Researcher: The surface our antibody Fv covers is a patch of strands and neighbouring loops on a lectin from Trametes cubensis.

Target sequence: MSGRFVVVNNSSAPVYAFVSKYSYAQGSDAWYSIPAGAADVWARDNWELIAFTIGDDNRAGVYVKVNKTVIYNSISDLVIVN

Starting design: VH: EVQLVQSGAEVKKPGASVKVSCKASGYSIDDGYFYWVRQAPGQGLEWIGEIDLSGGKTNFNEKFKSRATLTVDTSTSTAYLELSSLRSEDTAVYYCARFAFPDYWGQGTLVTVSS VL: DIQMTQSPSSLSASVGDRVTITCKASQNINGFLAWFQQKPGKAPKGLIRSFFSFPSGVPSRFSGSGSGTDFTLTISSLQPEDFATYYCQQDYSGRITFGQGTKVEIK

This is the structural model for those sequences.
Amino acid sequence: MSGRFVVVNNSSAPVYAFVSKYSYAQGSDAWYSIPAGAADVWARDNWELIAFTIGDDNRAGVYVKVNKTVIYNSISDLVIVN
Amino acid sequence: EVQLVQSGAEVKKPGASVKVSCKASGYSIDDGYFYWVRQAPGQGLEWIGEIDLSGGKTNFNEKFKSRATLTVDTSTSTAYLELSSLRSEDTAVYYCARFAFPDYWGQGTLVTVSS
Amino acid sequence: DIQMTQSPSSLSASVGDRVTITCKASQNINGFLAWFQQKPGKAPKGLIRSFFSFPSGVPSRFSGSGSGTDFTLTISSLQPEDFATYYCQQDYSGRITFGQGTKVEIK
Repeated sequence: MSGRFVVVNNSSAPVYAFVSKYSYAQGSDAWYSIPAGAADVWARDNWELIAFTIGDDNRAGVYVKVNKTVIYNSISDLVIVN
Repeated sequence: EVQLVQSGAEVKKPGASVKVSCKASGYSIDDGYFYWVRQAPGQGLEWIGEIDLSGGKTNFNEKFKSRATLTVDTSTSTAYLELSSLRSEDTAVYYCARFAFPDYWGQGTLVTVSS
Repeated sequence: DIQMTQSPSSLSASVGDRVTITCKASQNINGFLAWFQQKPGKAPKGLIRSFFSFPSGVPSRFSGSGSGTDFTLTISSLQPEDFATYYCQQDYSGRITFGQGTKVEIK
């Protein structure tokens, strides 16, 4: 598989996710809503910043090596797995 | 509602080419990969290749690399598979897919290659 | 490429049975395994993705286990809608391969 991130919303409400595109200029760096219990995939080549928001000051982020899954449980609970 | 809608069935002669389209609708993310998978009658699933929706980067099963072309038209949210130099063993249902959760698959396109 | 070998190729079972399907990779795939269900005339549908997590929306009777090269899909109590063909898939290192499939038939 070409490089990618999987972002999982493991919460009971929608969350907006952002994946930077430093490693892949053609990628999308827009904010996308991920429904509760859903996940999606971004194409990237290397480390990226991944941020989440549920509005206002409720924001969090991680710097993550490519080919990882980032699980959003809450603004204070982000988990990175293979 | 997310839908992947593929072009209709095709009948081809050996040596010809076929181009299958896959139009996405209701899908908000314009990043990540679309996958092409085929299934010959009574057989299992076989990966053909994948294309990055945003930048058009491709990766292929070596079996198909010399005969397959994948493209994306981002303005219409449509992915294409073109397979050339068709043989009878290329007779199969061709699927496009997105491996999100939930995953999304097109309805399949039957390509029949017969003399 | 990484070969995925499923066993058995087919099995017959009754509603309520515990069904176990195995998938062996030709090399370590670091947990990048998925299981798909396919009914006749339909596109496949994902059941289990990567690291044997159950995403919401999949019945709890489906479970995955395994690591390294050896993986198992278990259906704890087979239901009428579970008669289908099951495929494992690896997507490690950017080259997808599928197992040959396991057909689960009514006894």

Modeller: Every structure and outcome here is computed, with no lab measurement behind it. HC and LC mean the binder's heavy and light chains, each numbered sequentially. Each step is compared with the baseline, the best design so far.

Researcher: What happens to predicted binding with HC D52W and LC F32L/G94Y?

Modeller: It gets much weaker. In the baseline, HC D52 hydrogen-bonds to target Y24, and LC F32 lies against target R4 and N82. The variant has no reliable pose, so contacts cannot explain the drop.

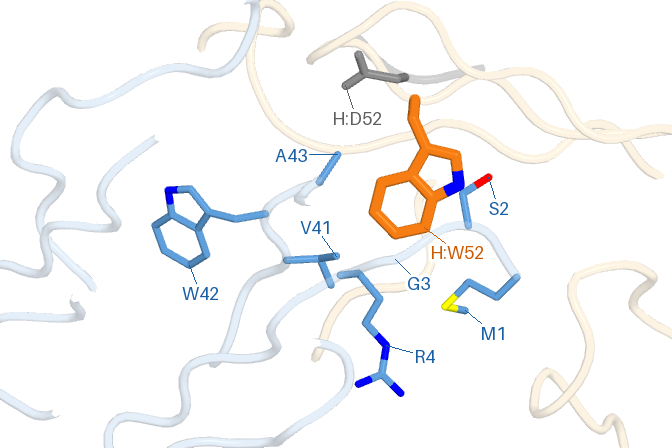
HC D52W laid onto the earlier pose near target S2, R4 and A43, with the old side chain gray, the new one orange and target residues blue. Here and below, any dashes link polar atoms that lie close in one sampled model; the text follows the consensus of the predictions, so the two can differ.

Researcher: Could HC I29R/D30N/Y33F give a tighter modelled hold?

Modeller: Yes, a tighter one, and this becomes the baseline. Like the isoleucine, HC R29 rests against target Y32 and W42, but it adds a salt bridge to target D40 and a hydrogen bond to the V41 backbone. HC N30 and F33 give up their predecessors' hydrogen bonds, while HC E50 gains a salt bridge to target R4. Arginine's long stem and charged tip plausibly suit this aromatic, acidic patch, though the mutations share the credit.

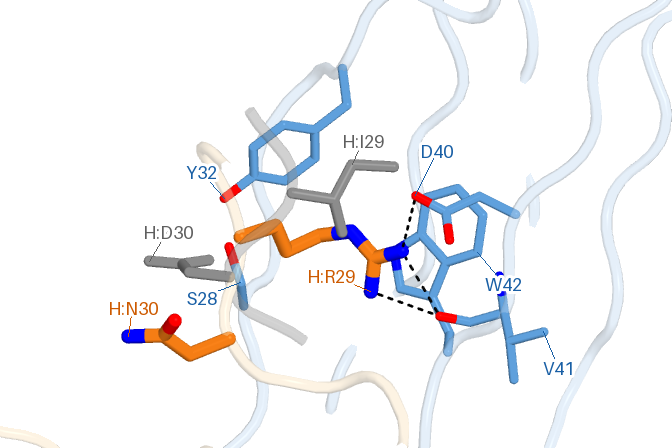
HC I29R/D30N with target S28, Y32, D40, V41 and W42.

Researcher: Is HC T58A/N59S an upgrade in predicted binding?

Modeller: Yes, and both carry forward. HC position 58 only grazes target S2 either way, but HC S59 hydrogen-bonds to that residue's backbone, which asparagine hardly reached. The shorter side chain may fit better, though neither mutation is tested alone.

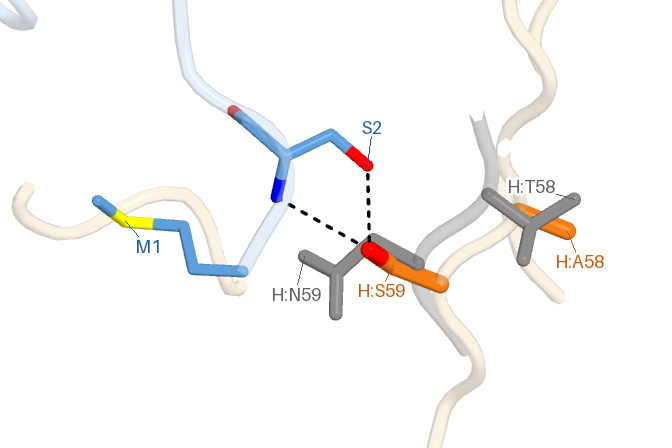
HC T58A/N59S with target M1 and S2.

Researcher: Would you expect HC D52W alone to help engagement?

Modeller: No, it should hinder it greatly. The tryptophan lies against target S2 and A43, abandoning the hydrogen bond to Y24. HC Y35 and E50 also lose their bonds to target R4, so this placement of the ring may disturb its neighbours.

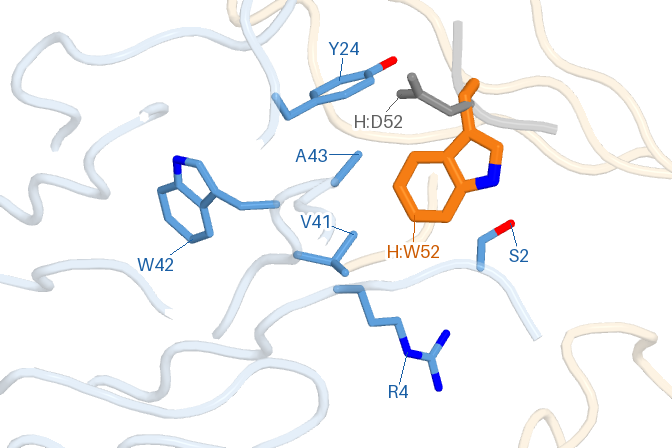
HC D52W with target S2, R4, Y24 and A43.

Researcher: Tighter or looser predicted binding after HC D52W/S59N and LC G94Y?

Modeller: Much looser. HC W52 spreads across target Y24 and A43 to D45, and LC Y94 meets target M1. However, HC positions 52 and 55 lose hydrogen bonds to target Y24, and HC 59 loses its bond to S2. The added surface apparently fails to compensate.

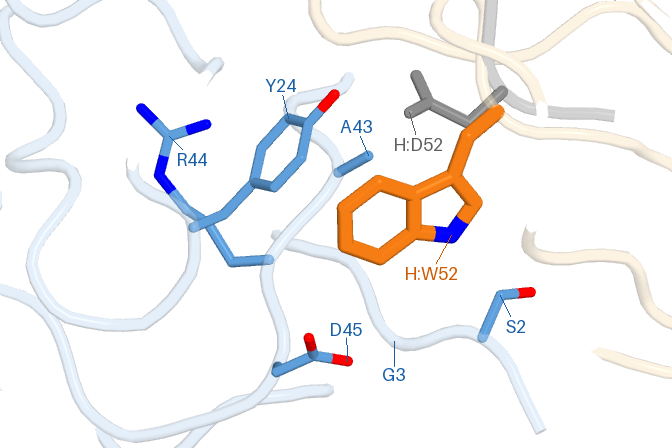
HC D52W with target S2, Y24, A43, R44 and D45.

Researcher: Does HC D52W/S59N with LC R95P outperform the baseline in predicted binding?

Modeller: No, it underperforms. LC position 95 has no lasting contact either way. HC positions 52 and 59 again lose their hydrogen bonds, and HC Y35 and E50 release target R4, any of which could contribute.

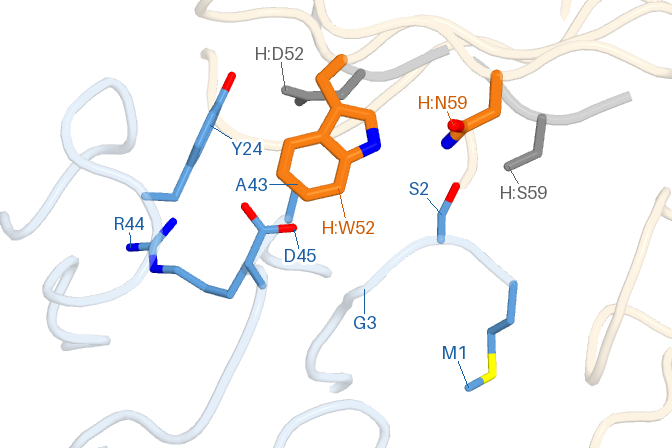
HC D52W/S59N with target S2, Y24, A43, R44 and D45.

Researcher: What happens to modelled binding with LC G31I?

Modeller: It improves, giving a new baseline. The glycine made no stable contact, and the isoleucine only brushes target I71. Meanwhile, LC F32 settles against target T69 and V81, and LC F51 trades target V81 for V8. I infer an indirect benefit, with the branched side chain positioning nearby rings.

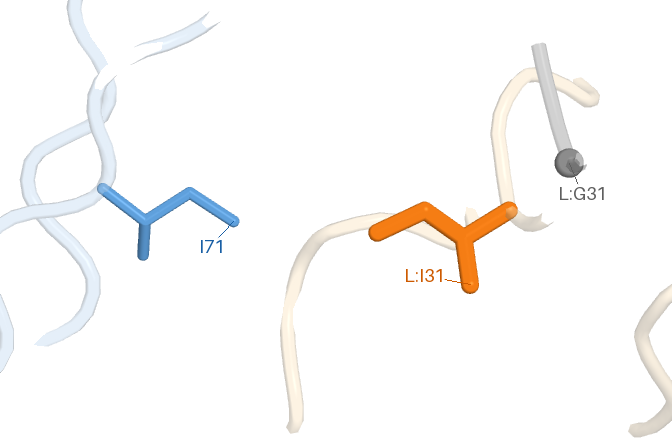
LC G31I with target I71.

Researcher: Could HC S28A/R29K with LC F52L tighten the predicted hold?

Modeller: No, it stays similar. HC K29 preserves the bonds to target D40 and V41, so either long, positive side chain seems to serve. HC A28 draws back from target Y32, and LC L52 keeps target V8 and G37 while losing N10 and A38.

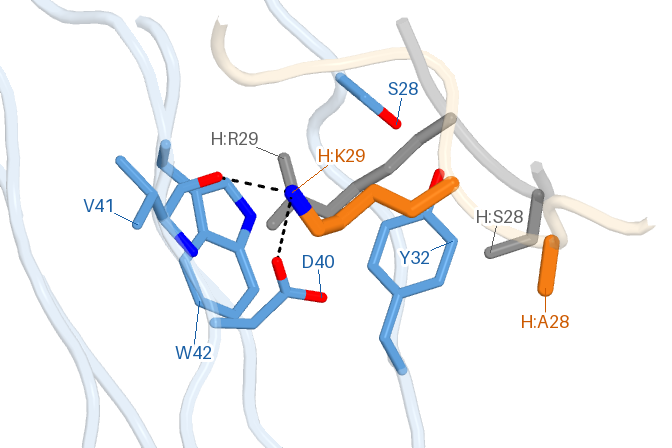
HC S28A/R29K with target Y32, D40, V41 and W42.

Researcher: Is HC D52G with LC Y92F a predicted upgrade?

Modeller: No, a sideways move. The glycine gives up target Y24 and A43, while LC position 92 still just skims target N82. New hydrogen bonds from HC N30 to target Q26 and S28 may compensate; the aspartate looks dispensable here.

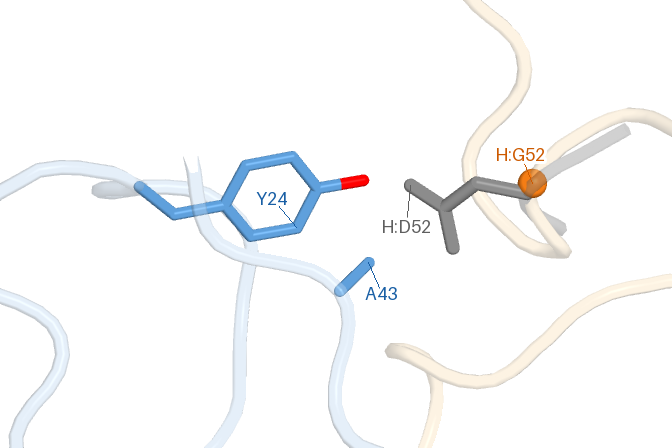
HC D52G with target Y24 and A43.

Researcher: Would you expect HC D31T with LC F52H to help engagement?

Modeller: No, it should hinder it severely. HC D31 formed a salt bridge with target R44 and hydrogen bonds to the S28 and A43 backbones. The pose shifts, putting the uncharged threonine beside target Y32, D40 and W42. LC H52 retains only target A38 of the phenylalanine's partners, so either mutation could be responsible.

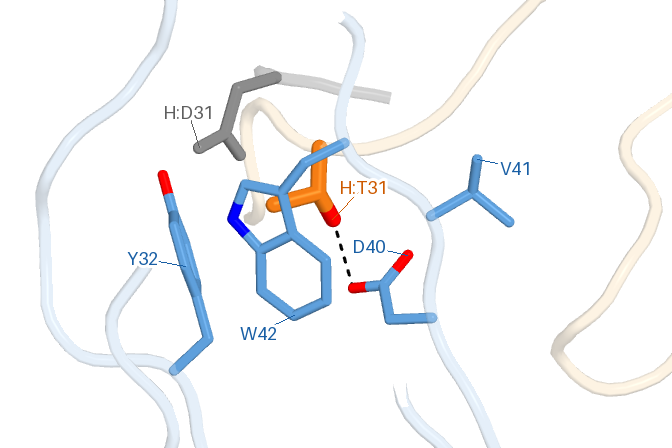
HC D31T with target Y32, D40 and W42, the old binder laid onto the new pose.

Researcher: Tighter or looser in the model after LC G94Y alone?

Modeller: Neither, really. Where glycine skimmed target M1, tyrosine lies against target R4 and N67. There seems to be room for a ring, but no reward for it.

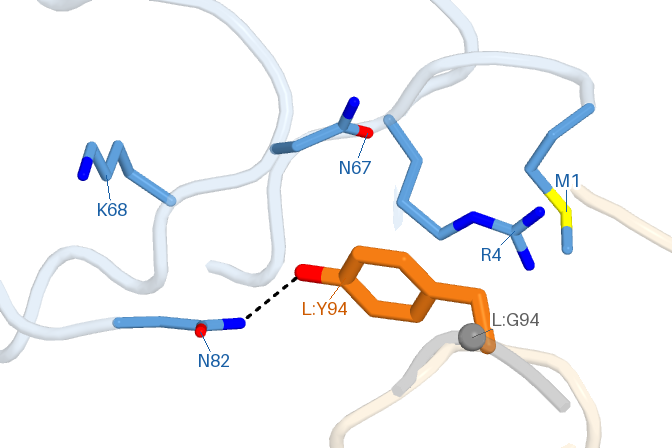
LC G94Y with target M1, R4 and N67.

Researcher: Is it correct that LC F51Y outperforms the baseline in predicted binding?

Modeller: No, it is on par. Both rings cover target V8 and A39, and the added hydroxyl finds no hydrogen-bond partner on the target.

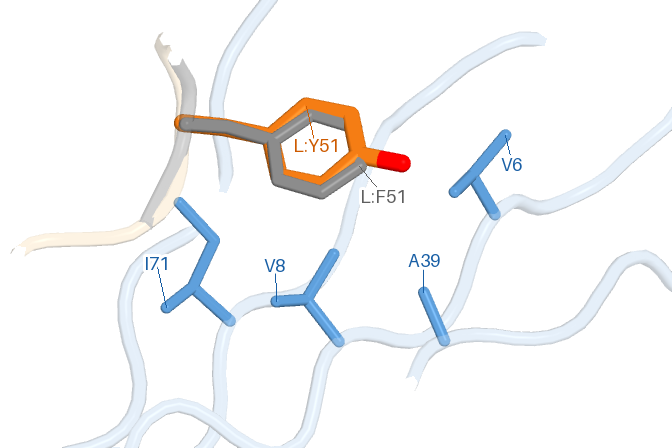
LC F51Y with target V8 and A39.

Researcher: What happens to predicted binding with HC D31F/E50L?

Modeller: It weakens sharply. The salt bridges from these positions to target R44 and R4 both vanish. HC F31 moves onto target Y32, D40 and W42, while HC R29 loses its hold on Y32 and the V41 backbone. Hydrophobic side chains seem poor substitutes for this pair of acids.

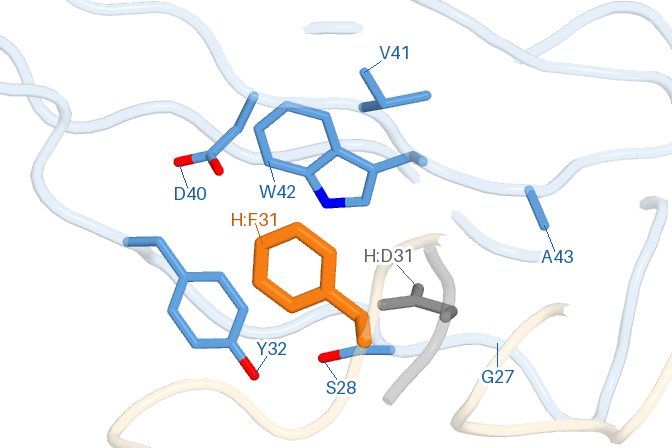
HC D31F with target S28, Y32, D40 and W42.

Researcher: Could HC F33E with LC F32W/Y92N give a tighter modelled hold?

Modeller: No, a far looser one. HC E33 pairs with target R4, but the phenylalanine's contacts with S2, V41 and A43 go, as does HC E50's salt bridge. LC W32 trades target V81 for N82, and LC N92 falls out of contact. Losing nonpolar cover may matter, though three mutations blur the cause.

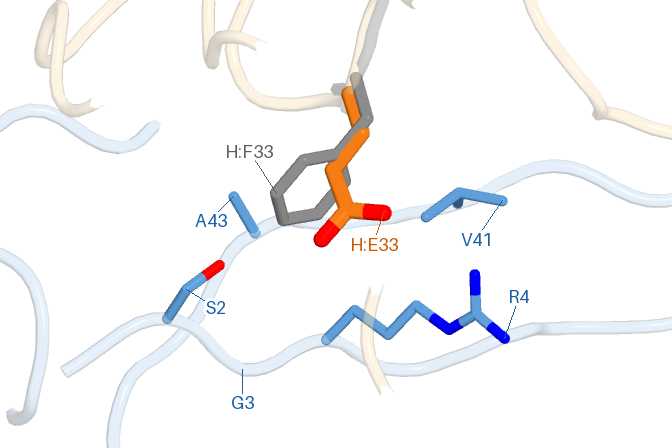
HC F33E with target S2, R4, V41 and A43.

Researcher: Is HC G56A with LC F32Y an upgrade in computed binding?

Modeller: No, it is level. The alanine's methyl reaches target Y24, and the tyrosine adds hydrogen bonds to target T69 and the V81 backbone. Such bonds may merely replace ones to water.

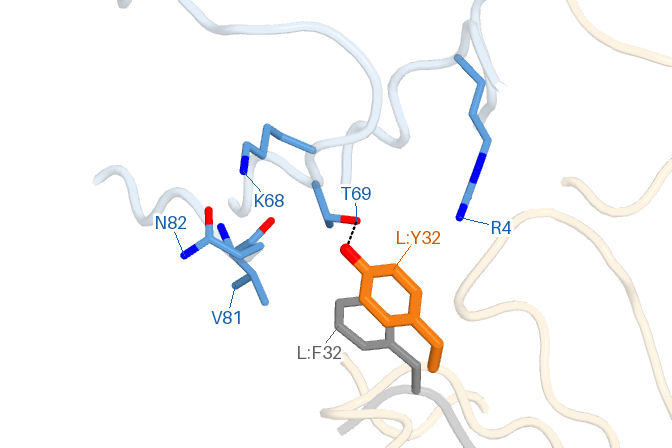
LC F32Y with target T69, V81 and N82.

Researcher: Would you expect HC D52W to help engagement on the current baseline?

Modeller: No, predicted engagement is about unchanged, despite the large drop it caused alone before LC G31I. The hydrogen bond to target Y24 goes again, but now the ring covers Y24, A43, R44 and D45, and the bonds to R4 survive. Its cost seems to depend on context, although contacts don't show how LC I31 would change that.

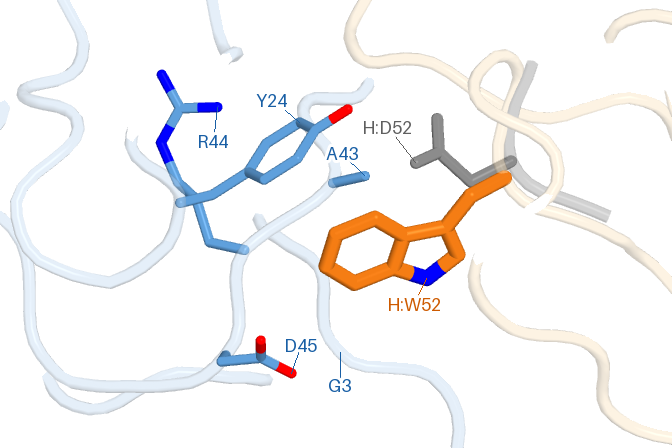
HC D52W with target Y24, A43, R44 and D45.

Researcher: Tighter or looser predicted binding after HC S54N/S59Y with LC F52K?

Modeller: Far looser. HC N54 gains a hydrogen bond to the backbone of target Q26, and HC Y59 lies against target M1 and S2. But LC K52 hardly reaches target N10 and leaves V8, G37 and A38. A charge probably suits that largely nonpolar patch poorly, though it isn't tested alone.

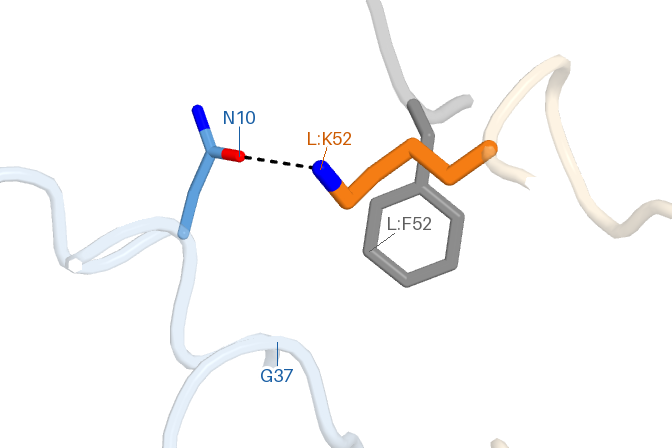
LC F52K with target N10 and G37, the old binder laid onto the new pose.

Researcher: Does HC D31G/A100S with LC G94R outperform the baseline in predicted binding?

Modeller: No, it underperforms by a wide margin. HC G31 keeps none of the aspartate's contacts, and HC S100 eases away from target D40. LC R94 brings positive charge close to target R4, which loses its bonds to HC Y35 and E50. Lost pairing and repulsion could both contribute.

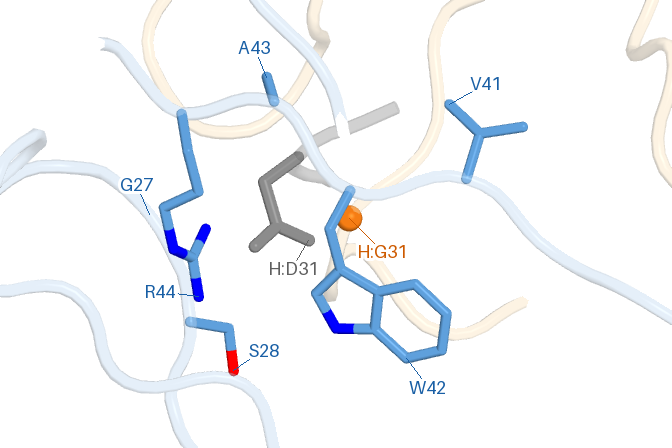
HC D31G with target G27, S28, A43 and R44.

Researcher: Which design comes out best overall?

Modeller: The one carrying HC I29R/D30N/Y33F/T58A/N59S and LC G31I. It is predicted to bind far better than the start, with a confidently modelled interface.

Final design: VH: EVQLVQSGAEVKKPGASVKVSCKASGYSRNDGFFYWVRQAPGQGLEWIGEIDLSGGKASFNEKFKSRATLTVDTSTSTAYLELSSLRSEDTAVYYCARFAFPDYWGQGTLVTVSS VL: DIQMTQSPSSLSASVGDRVTITCKASQNINIFLAWFQQKPGKAPKGLIRSFFSFPSGVPSRFSGSGSGTDFTLTISSLQPEDFATYYCQQDYSGRITFGQGTKVEIK

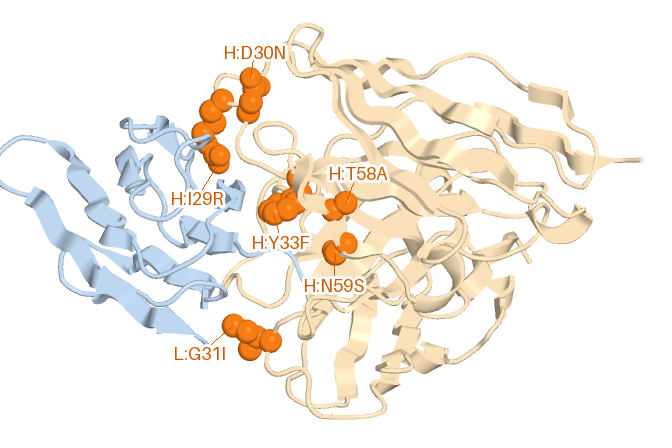
The whole final complex, target pale blue and binder pale orange, with side chains that differ from the start as orange spheres.

Researcher: So what does this target want from a binder?

Modeller: The predictions favor complementary charges: arginine or lysine at HC 29 for target D40, aspartate at HC 31 for target R44, and glutamate at HC 50, supported by HC Y35, for target R4. Every variant replacing HC D31 fares much worse, though always alongside other mutations.

They also favor nonpolar cover: phenylalanine at HC 33, phenylalanine or tyrosine at LC 32 and 51, phenylalanine or leucine at LC 52, and isoleucine at LC 31. Small residues at HC 58 and 59 help as a pair.

They argue, less cleanly, against charge at HC 33 or LC 52 and positive charge beside target R4. Tryptophan at HC 52 is neutral at best, and extra contacts alone do not ensure better predicted binding.